# An antibody Fv against a Bdellovibrionales 2Fe-2S ferredoxin-type domain

Target sequence: MPKIKFSKANREDLEVENGETLMQALTSRGVPVASSCSGKLVCAKCYVQVTDGSYNLSMPDQEERDFMEVKGIDKNCRMACACKVEGDITIDTPYW

Starting Fv: VH: EVQLVESGGGVVQPGGSLRLSCAASGFTLSDYAMSWIRQAPGKGLEWVSGIYADSGSTYYRDSVKGRFTISRDNSRKTLYLQMNSLRAEDTAVYYCARGLHAKRPHDGLAYWGQGTTVTVSS VL: DIVMTQTPLSLPVTPGEPASISCRSNQDSQDYRTYFWVEWYLQKPGQSPRLLIYKIPKRASGVPDRFSGSGAGTDFTLRISRVEAEDVGVYYCMQVSPDSRTFGQGTKVDIK

Modelled complex:
Amino acid sequence: MPKIKFSKANREDLEVENGETLMQALTSRGVPVASSCSGKLVCAKCYVQVTDGSYNLSMPDQEERDFMEVKGIDKNCRMACACKVEGDITIDTPYW
Amino acid sequence: EVQLVESGGGVVQPGGSLRLSCAASGFTLSDYAMSWIRQAPGKGLEWVSGIYADSGSTYYRDSVKGRFTISRDNSRKTLYLQMNSLRAEDTAVYYCARGLHAKRPHDGLAYWGQGTTVTVSS
Amino acid sequence: DIVMTQTPLSLPVTPGEPASISCRSNQDSQDYRTYFWVEWYLQKPGQSPRLLIYKIPKRASGVPDRFSGSGAGTDFTLRISRVEAEDVGVYYCMQVSPDSRTFGQGTKVDIK
Repeated sequence: MPKIKFSKANREDLEVENGETLMQALTSRGVPVASSCSGKLVCAKCYVQVTDGSYNLSMPDQEERDFMEVKGIDKNCRMACACKVEGDITIDTPYW
Repeated sequence: EVQLVESGGGVVQPGGSLRLSCAASGFTLSDYAMSWIRQAPGKGLEWVSGIYADSGSTYYRDSVKGRFTISRDNSRKTLYLQMNSLRAEDTAVYYCARGLHAKRPHDGLAYWGQGTTVTVSS
Repeated sequence: DIVMTQTPLSLPVTPGEPASISCRSNQDSQDYRTYFWVEWYLQKPGQSPRLLIYKIPKRASGVPDRFSGSGAGTDFTLRISRVEAEDVGVYYCMQVSPDSRTFGQGTKVDIK
């Protein structure tokens, strides 16, 4: 099972299901993820920094890349609502 | 058993056309990402074109865009490469290849055919 | 465009010794704008290419554990811990991005 680790936050590692969106994996296990659009890639609040294991998230499609570029999201980030967990990752956000 | 067999290669003049076929067996063609890769005589590998699993979205290297068309016929279990406006630099052995895992739009090319030779010569 | 540059282009080896092949990109693999994975392939003389490493560091089925891939950012390495005679051939790295794939130039590995 894929494992989500937290680089700065004092949180236990999560074991998640392969293929869950990062938002689903976090919120269903009680980890807060900012969102005002219910995961529809509109509000730009659900970004996370991926500090390790970026290749274990689904490859960003053009919609996610264009959205992040327009919104000025930092380069090492992914939109939690738009990517799926496919292996072990280590993440952080500016709001934890 | 997964098998890929290319055919349709031959000798053609510059400006001509060929259609390559890749007969696929042992899997459901639409479930996997597929690619065409070529290798000119004595040269390295060059990726040519790909088609996504399920969606069927296509993508191409710049030098063939507008001239080549990748497609698939799932009922015939065949991948195609339609090559138009052929140039001398398109001379190569052409391989078809299948991605490793079903339902993944991008994956390692785990299965390869034997190749078919295209020669563009006047 | 993502360009993959391999070094060396020719690598004479002695069986039993380690060998390394470098692949360097002009773009950062971890930036969402230029995002890509790296794979490694071997083409033995007279054969079709064979997948060795996909989604670094994963080895393809049937690939011996003497092969390993590593790297991130712009620098990637294929290592053979103890070269064997059957390892001769041309090794290619390949970037895999959402819209393209690009091979490196190849590294020809031969016995000294």

The target comes from a Bdellovibrionales protein containing a 2Fe-2S ferredoxin-type domain. The site consists mostly of target loops, taking in Ser54 to Asp61, Ile73 to Asn76 and Glu86, alongside a helix bearing Arg65, Met68 and Glu69.

All structures here are modelled, and every effect on binding is a computational judgement of the modelled interface, not a measurement. Residues are numbered sequentially along each chain, not by an antibody scheme. Each mutant is built on, and compared with, the working design, meaning the best design up to that point.

## CDR-L1 beside target Lys75

The light-chain D28S mutant is predicted to lose much of its affinity for the target. Light-chain Asp28 forms a salt bridge with target Lys75, and with serine in its place the model finds no reliable binding pose. Serine is shorter and uncharged, so the likely cause is the loss of a negative partner for the lysine. Asp28 stays.

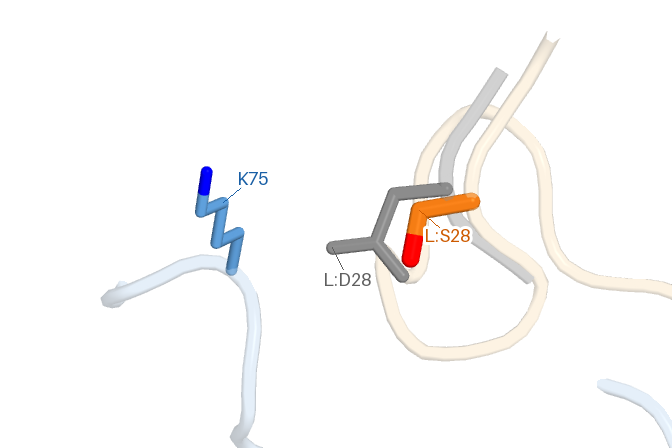
Light-chain D28S beside target Lys75, with the old side chain in gray, the new one in orange and target residues in blue. Only one of the repeated predictions is pictured each time, with dashes for its possible hydrogen bonds; the discussion ignores those that don't recur across predictions.

Light-chain R33Y is predicted to impair binding severely. Arg33, in the same loop, only grazes target Glu69 and Lys75, yet the tyrosine mutant cannot be placed on the target with confidence. Such light contacts do not explain so large an effect. The arginine may support the loop's shape or offer a general attraction to nearby acidic groups, and it is retained.

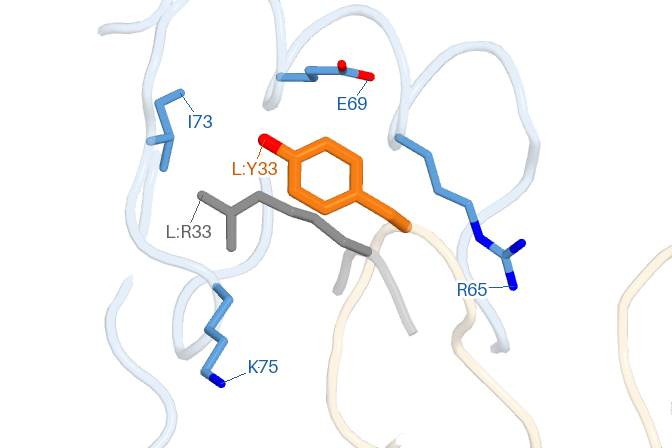
Light-chain R33Y with target Arg65, Glu69, Ile73 and Lys75.

## CDR-L2 beside target Tyr55

With light-chain P57F, the modelled interaction gains strength over the working design. Pro57 has no consistent contact with the target, whereas phenylalanine reaches target Tyr55 and packs against it. Covering part of that aromatic side chain plausibly accounts for the gain, though removing proline may also relax the backbone. This mutant becomes the working design.

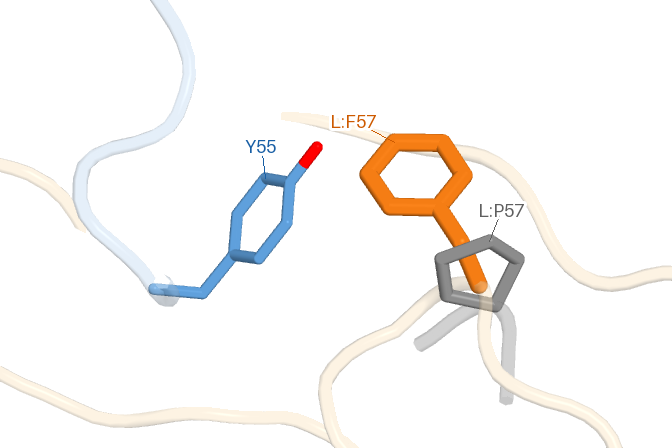
Light-chain P57F with target Tyr55.

The light-chain F57L mutant is expected to gain further affinity. Leucine packs against target Tyr55 just as phenylalanine does, so the contacts alone do not separate them. The position evidently needs no aromatic ring, and a smaller, more flexible hydrophobic side chain may fit more easily. Leu57 is carried forward.

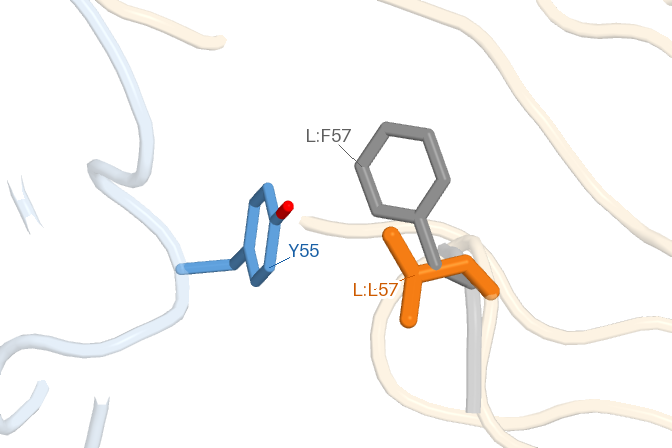
Light-chain F57L with target Tyr55.

## Polar contacts across the light-chain loops

Light-chain Y32E is predicted to weaken binding sharply. Tyr32, in CDR-L1, hydrogen bonds to the backbone of target Met68 and Ile73 and packs against those residues as well as Glu69, Asp74 and Lys75. Its own backbone also hydrogen bonds to that of Lys75. The glutamate mutant has no dependable pose, probably because it gives up the ring and hydroxyl while bringing a negative charge near target Glu69 and Asp74. The change is dropped.

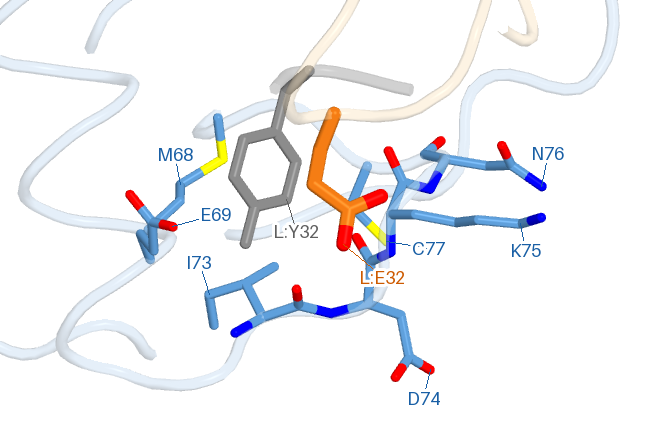
Light-chain Y32E, laid onto the earlier design's pose, with target Met68, Glu69, Ile73, Asp74, Lys75, Asn76 and Cys77.

The computed interaction of the light-chain K55E mutant is far weaker than that of the working design. Lys55, in CDR-L2, makes a salt bridge with target Glu86, and after the change no convincing pose emerges. Reversing the charge would turn that attraction into repulsion between carboxylates. Lys55 remains.

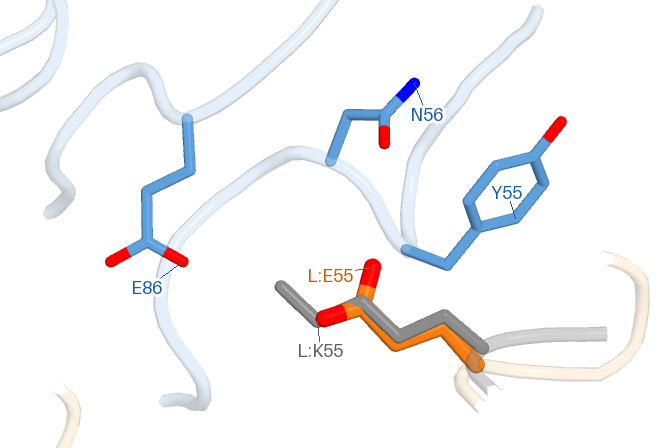
Light-chain K55E with target Tyr55, Asn56 and Glu86.

The light-chain D99S mutant is expected to lose affinity. In the working design, Asp99 in CDR-L3 forms a salt bridge with target Arg65, while serine makes no lasting contact with the target. The penalty is smaller than for the same substitution at light-chain position 28, suggesting a helpful but less central charge pair. Asp99 is kept.

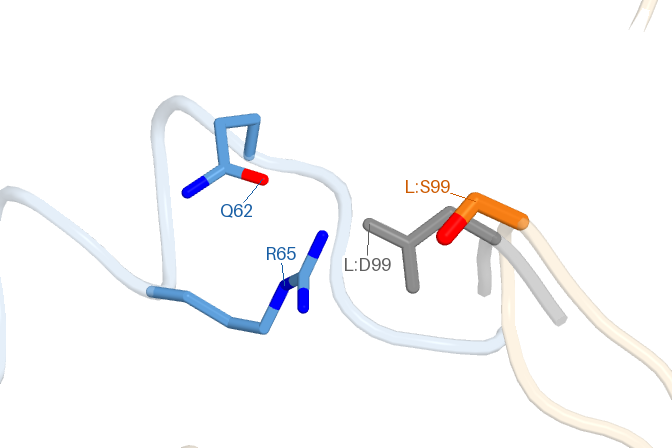
Light-chain D99S with target Gln62 and Arg65.

Light-chain K55H is predicted to impair binding heavily. The salt bridge from Lys55 to target Glu86 disappears, and histidine only brushes target Tyr55. Histidine is shorter than lysine and mostly uncharged at neutral pH, so simply avoiding repulsion with Glu86 appears insufficient. The working design is unchanged.

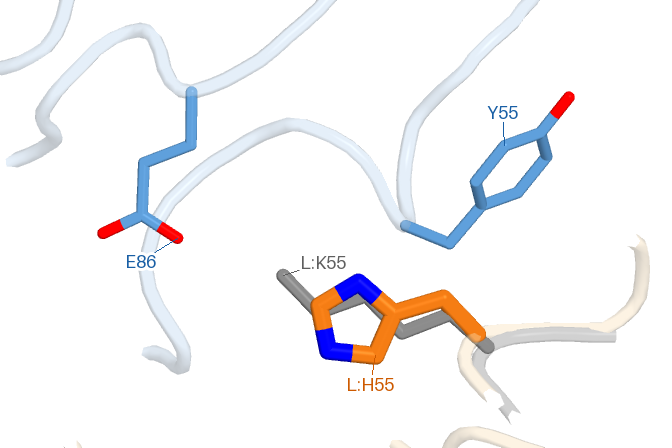
Light-chain K55H with target Tyr55 and Glu86.

With light-chain K55F, the modelled interaction loses a great deal of strength. Phenylalanine packs against target Tyr55 but cannot replace the salt bridge to Glu86. Acidic, near-neutral and hydrophobic replacements all fare badly here, which points to the positive charge as the feature that matters. Lysine again stays.

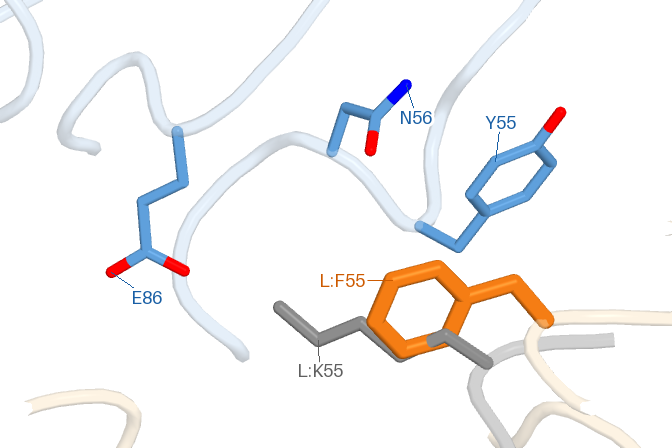
Light-chain K55F with target Tyr55, Asn56 and Glu86.

## The surface spanning target Tyr55, Met59 and Glu86

The light-chain W37R mutant is predicted to gain affinity. Trp37, in CDR-L1, packs against target Tyr55 and Met59. Arginine preserves that packing, adds hydrogen bonds to the backbone of target Tyr55 and Leu57, and forms a salt bridge with Glu86. Its long side chain seems well suited to lying along nonpolar surface while delivering a charged tip to oxygen atoms.

The heavy chain's contacts change too. Heavy-chain Arg104 now hydrogen bonds to target Asn18 and packs against Glu86, while heavy-chain Asp107 sits close to Glu86, a potentially repulsive pairing. This mutant becomes the working design.

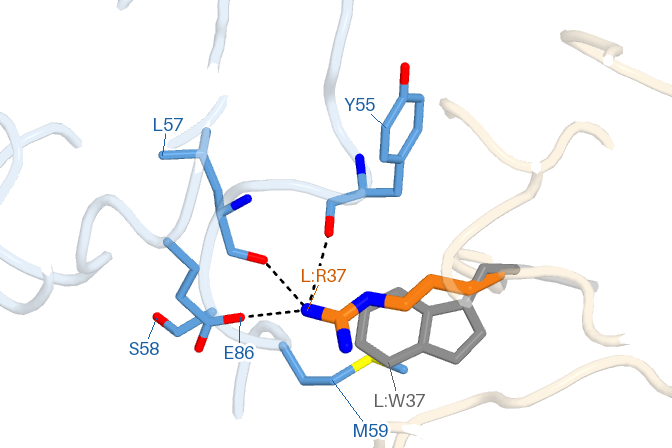
Light-chain W37R with target Tyr55, Leu57, Ser58, Met59 and Glu86.

Light-chain R37F is expected to reduce binding by a wide margin. Phenylalanine still packs against target Tyr55 and Met59, but the backbone hydrogen bonds and the salt bridge vanish, along with the heavy-chain contacts that arrived with arginine. A new hydrogen bond from light-chain Tyr35 to target Arg78 does not compensate. Since both aromatic residues supply the packing, arginine's advantage likely lies in its polar end. Arg37 is retained.

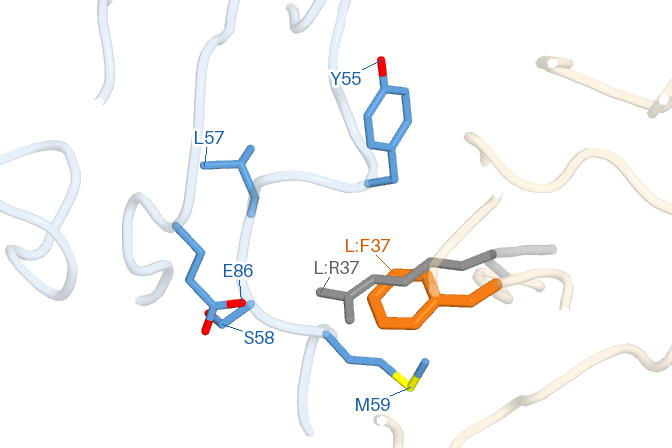
Light-chain R37F with target Tyr55, Leu57, Ser58, Met59 and Glu86.

## Packing around the target helix and its flanking loops

The light-chain Y32S mutant makes a much weaker computed interaction than the working design. Serine keeps the backbone-to-backbone hydrogen bond with target Lys75 and some packing on Met68. It loses tyrosine's hydrogen bonds to the backbone of target Met68 and Ile73, and its packing on Arg65, Glu69, Asp74 and Lys75. Because neutral serine fares badly as well as glutamate, the position appears to depend on tyrosine's bulk and the reach of its hydroxyl. Tyr32 stays.

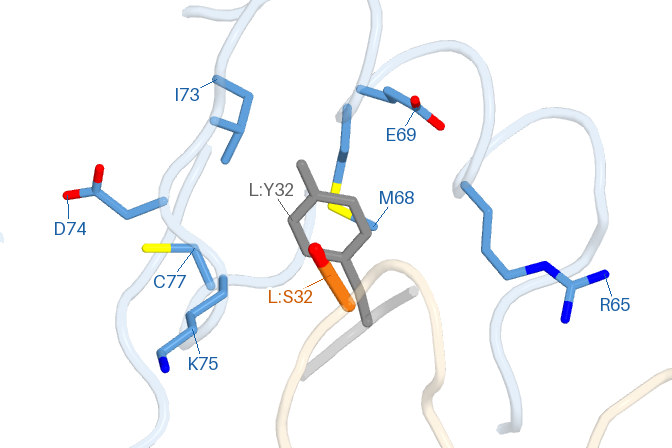
Light-chain Y32S with target Arg65, Met68, Glu69, Ile73, Asp74, Lys75 and Cys77.

The light-chain I56F mutant is expected to lose affinity. Both side chains pack against target Tyr55 from CDR-L2, but with phenylalanine, light-chain Arg37 loses its salt bridge to target Glu86 and light-chain Tyr35 no longer packs on target Ser54. Heavy-chain Asp107 also leaves the vicinity of Glu86. The larger ring may nudge the surrounding interface out of position, and Ile56 is kept.

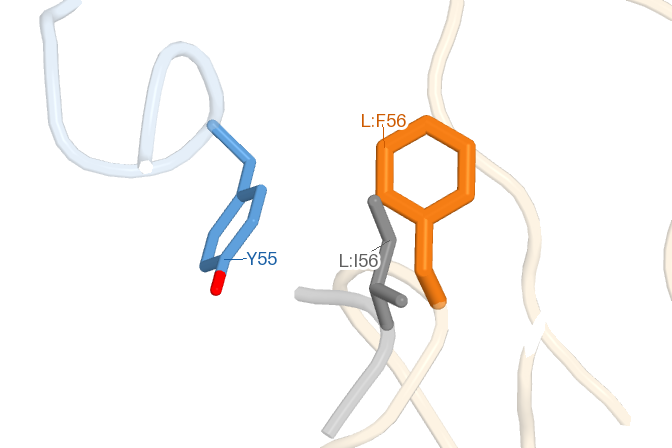
Light-chain I56F with target Tyr55.

Light-chain P98Y is predicted to improve binding. Pro98, in CDR-L3, packs against target Met59 and Arg65, whereas tyrosine lies along Met59, Pro60 and Asp61. Light-chain Tyr35 also gains a hydrogen bond and packing with target Arg78, while light-chain Val96 loses touch with Met59. A broad ring seems to suit this stretch of target loop, although the Tyr35 contacts may contribute to the gain. Tyr98 enters the working design.

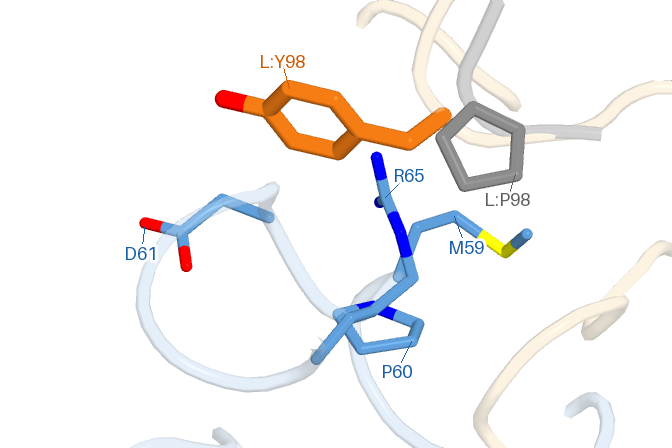
Light-chain P98Y with target Met59, Pro60, Asp61 and Arg65.

With light-chain I56Y, the predicted interaction falls well below the strength of the working design. Tyrosine, like isoleucine, packs against target Tyr55, but light-chain Tyr35 loses its hydrogen bond and packing with target Arg78. Light-chain Arg33, Lys55 and Val96 pick up packing on target Glu69, Tyr55 and Met59 respectively, without offsetting the loss. Both aromatic replacements disturb contacts elsewhere, suggesting that this position has little room for a ring. Isoleucine remains.

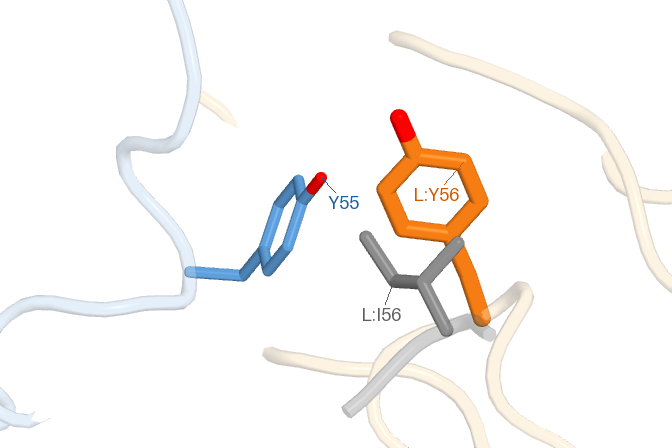
Light-chain I56Y with target Tyr55.

The light-chain Q30S mutant is expected to keep about the same affinity as the working design. Gln30, in CDR-L1, makes only glancing contact with target Ser54, Lys75 and Asn76, and serine forms a hydrogen bond to Asn76. Such a bond may be worth little if it merely replaces one with water. The change is not adopted.

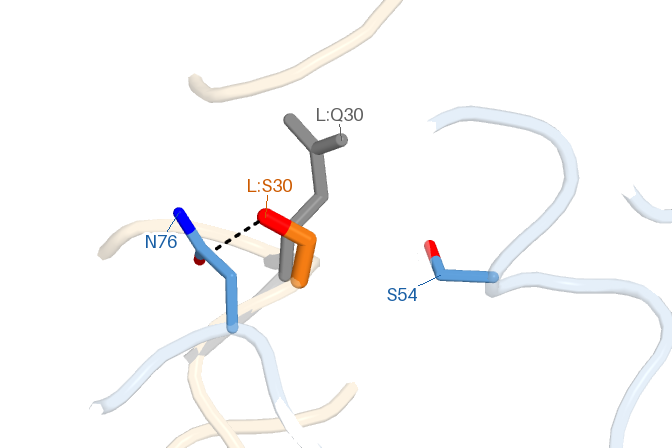
Light-chain Q30S with target Ser54 and Asn76.

## The resulting interface

The best design overall carries the light-chain changes W37R, P57L and P98Y. It is predicted to bind far better than the starting Fv, and its interface is modelled with confidence.

Final Fv: VH: EVQLVESGGGVVQPGGSLRLSCAASGFTLSDYAMSWIRQAPGKGLEWVSGIYADSGSTYYRDSVKGRFTISRDNSRKTLYLQMNSLRAEDTAVYYCARGLHAKRPHDGLAYWGQGTTVTVSS VL: DIVMTQTPLSLPVTPGEPASISCRSNQDSQDYRTYFRVEWYLQKPGQSPRLLIYKILKRASGVPDRFSGSGAGTDFTLRISRVEAEDVGVYYCMQVSYDSRTFGQGTKVDIK

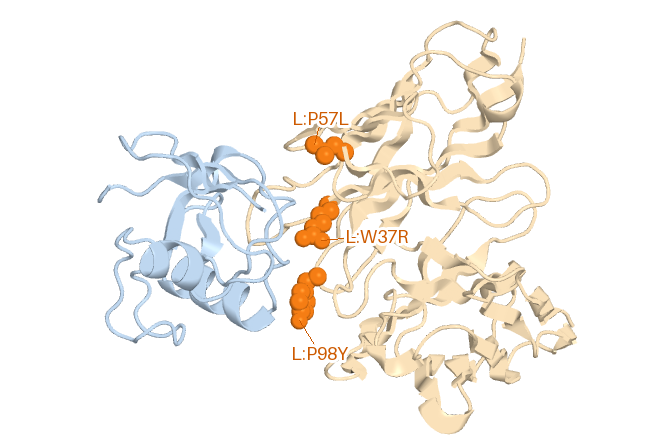
The whole final complex, with the target in pale blue, the binder in pale orange and the side chains that differ from the start as orange spheres.

## What this target asks of a binder

The predictions favor an interface carried mainly by the light chain, with matched charges at either side. Target Glu86 calls for long, positive side chains: light-chain Lys55, and light-chain Arg37, which also bonds to the target backbone. Target Lys75 calls for an acidic partner, supplied by light-chain Asp28. Light-chain Asp99 is also preferred over serine, although its salt bridge to target Arg65 is not among the final design's contacts.

For packing, the models favor tyrosine at light-chain position 32, between the target helix and the Ile73 to Lys75 loop, and at position 98, along target Met59 to Asp61. Against target Tyr55 they prefer the branched aliphatic side chains of light-chain Ile56 and Leu57. Light-chain Tyr35 and Asp31 and heavy-chain Arg104 and His106 also contact the target, but their preferences are untested, as is the effect of heavy-chain Asp107 lying near target Glu86.

In the light chain, the predictions argue against removing the charge at positions 28, 37 or 55, replacing Tyr32 with a small or acidic residue, and placing an aromatic ring at position 56. They also disfavor tyrosine in place of Arg33, despite that residue's sparse contacts. A new contact seems to pay off only when the established salt bridges and backbone hydrogen bonds around it largely survive.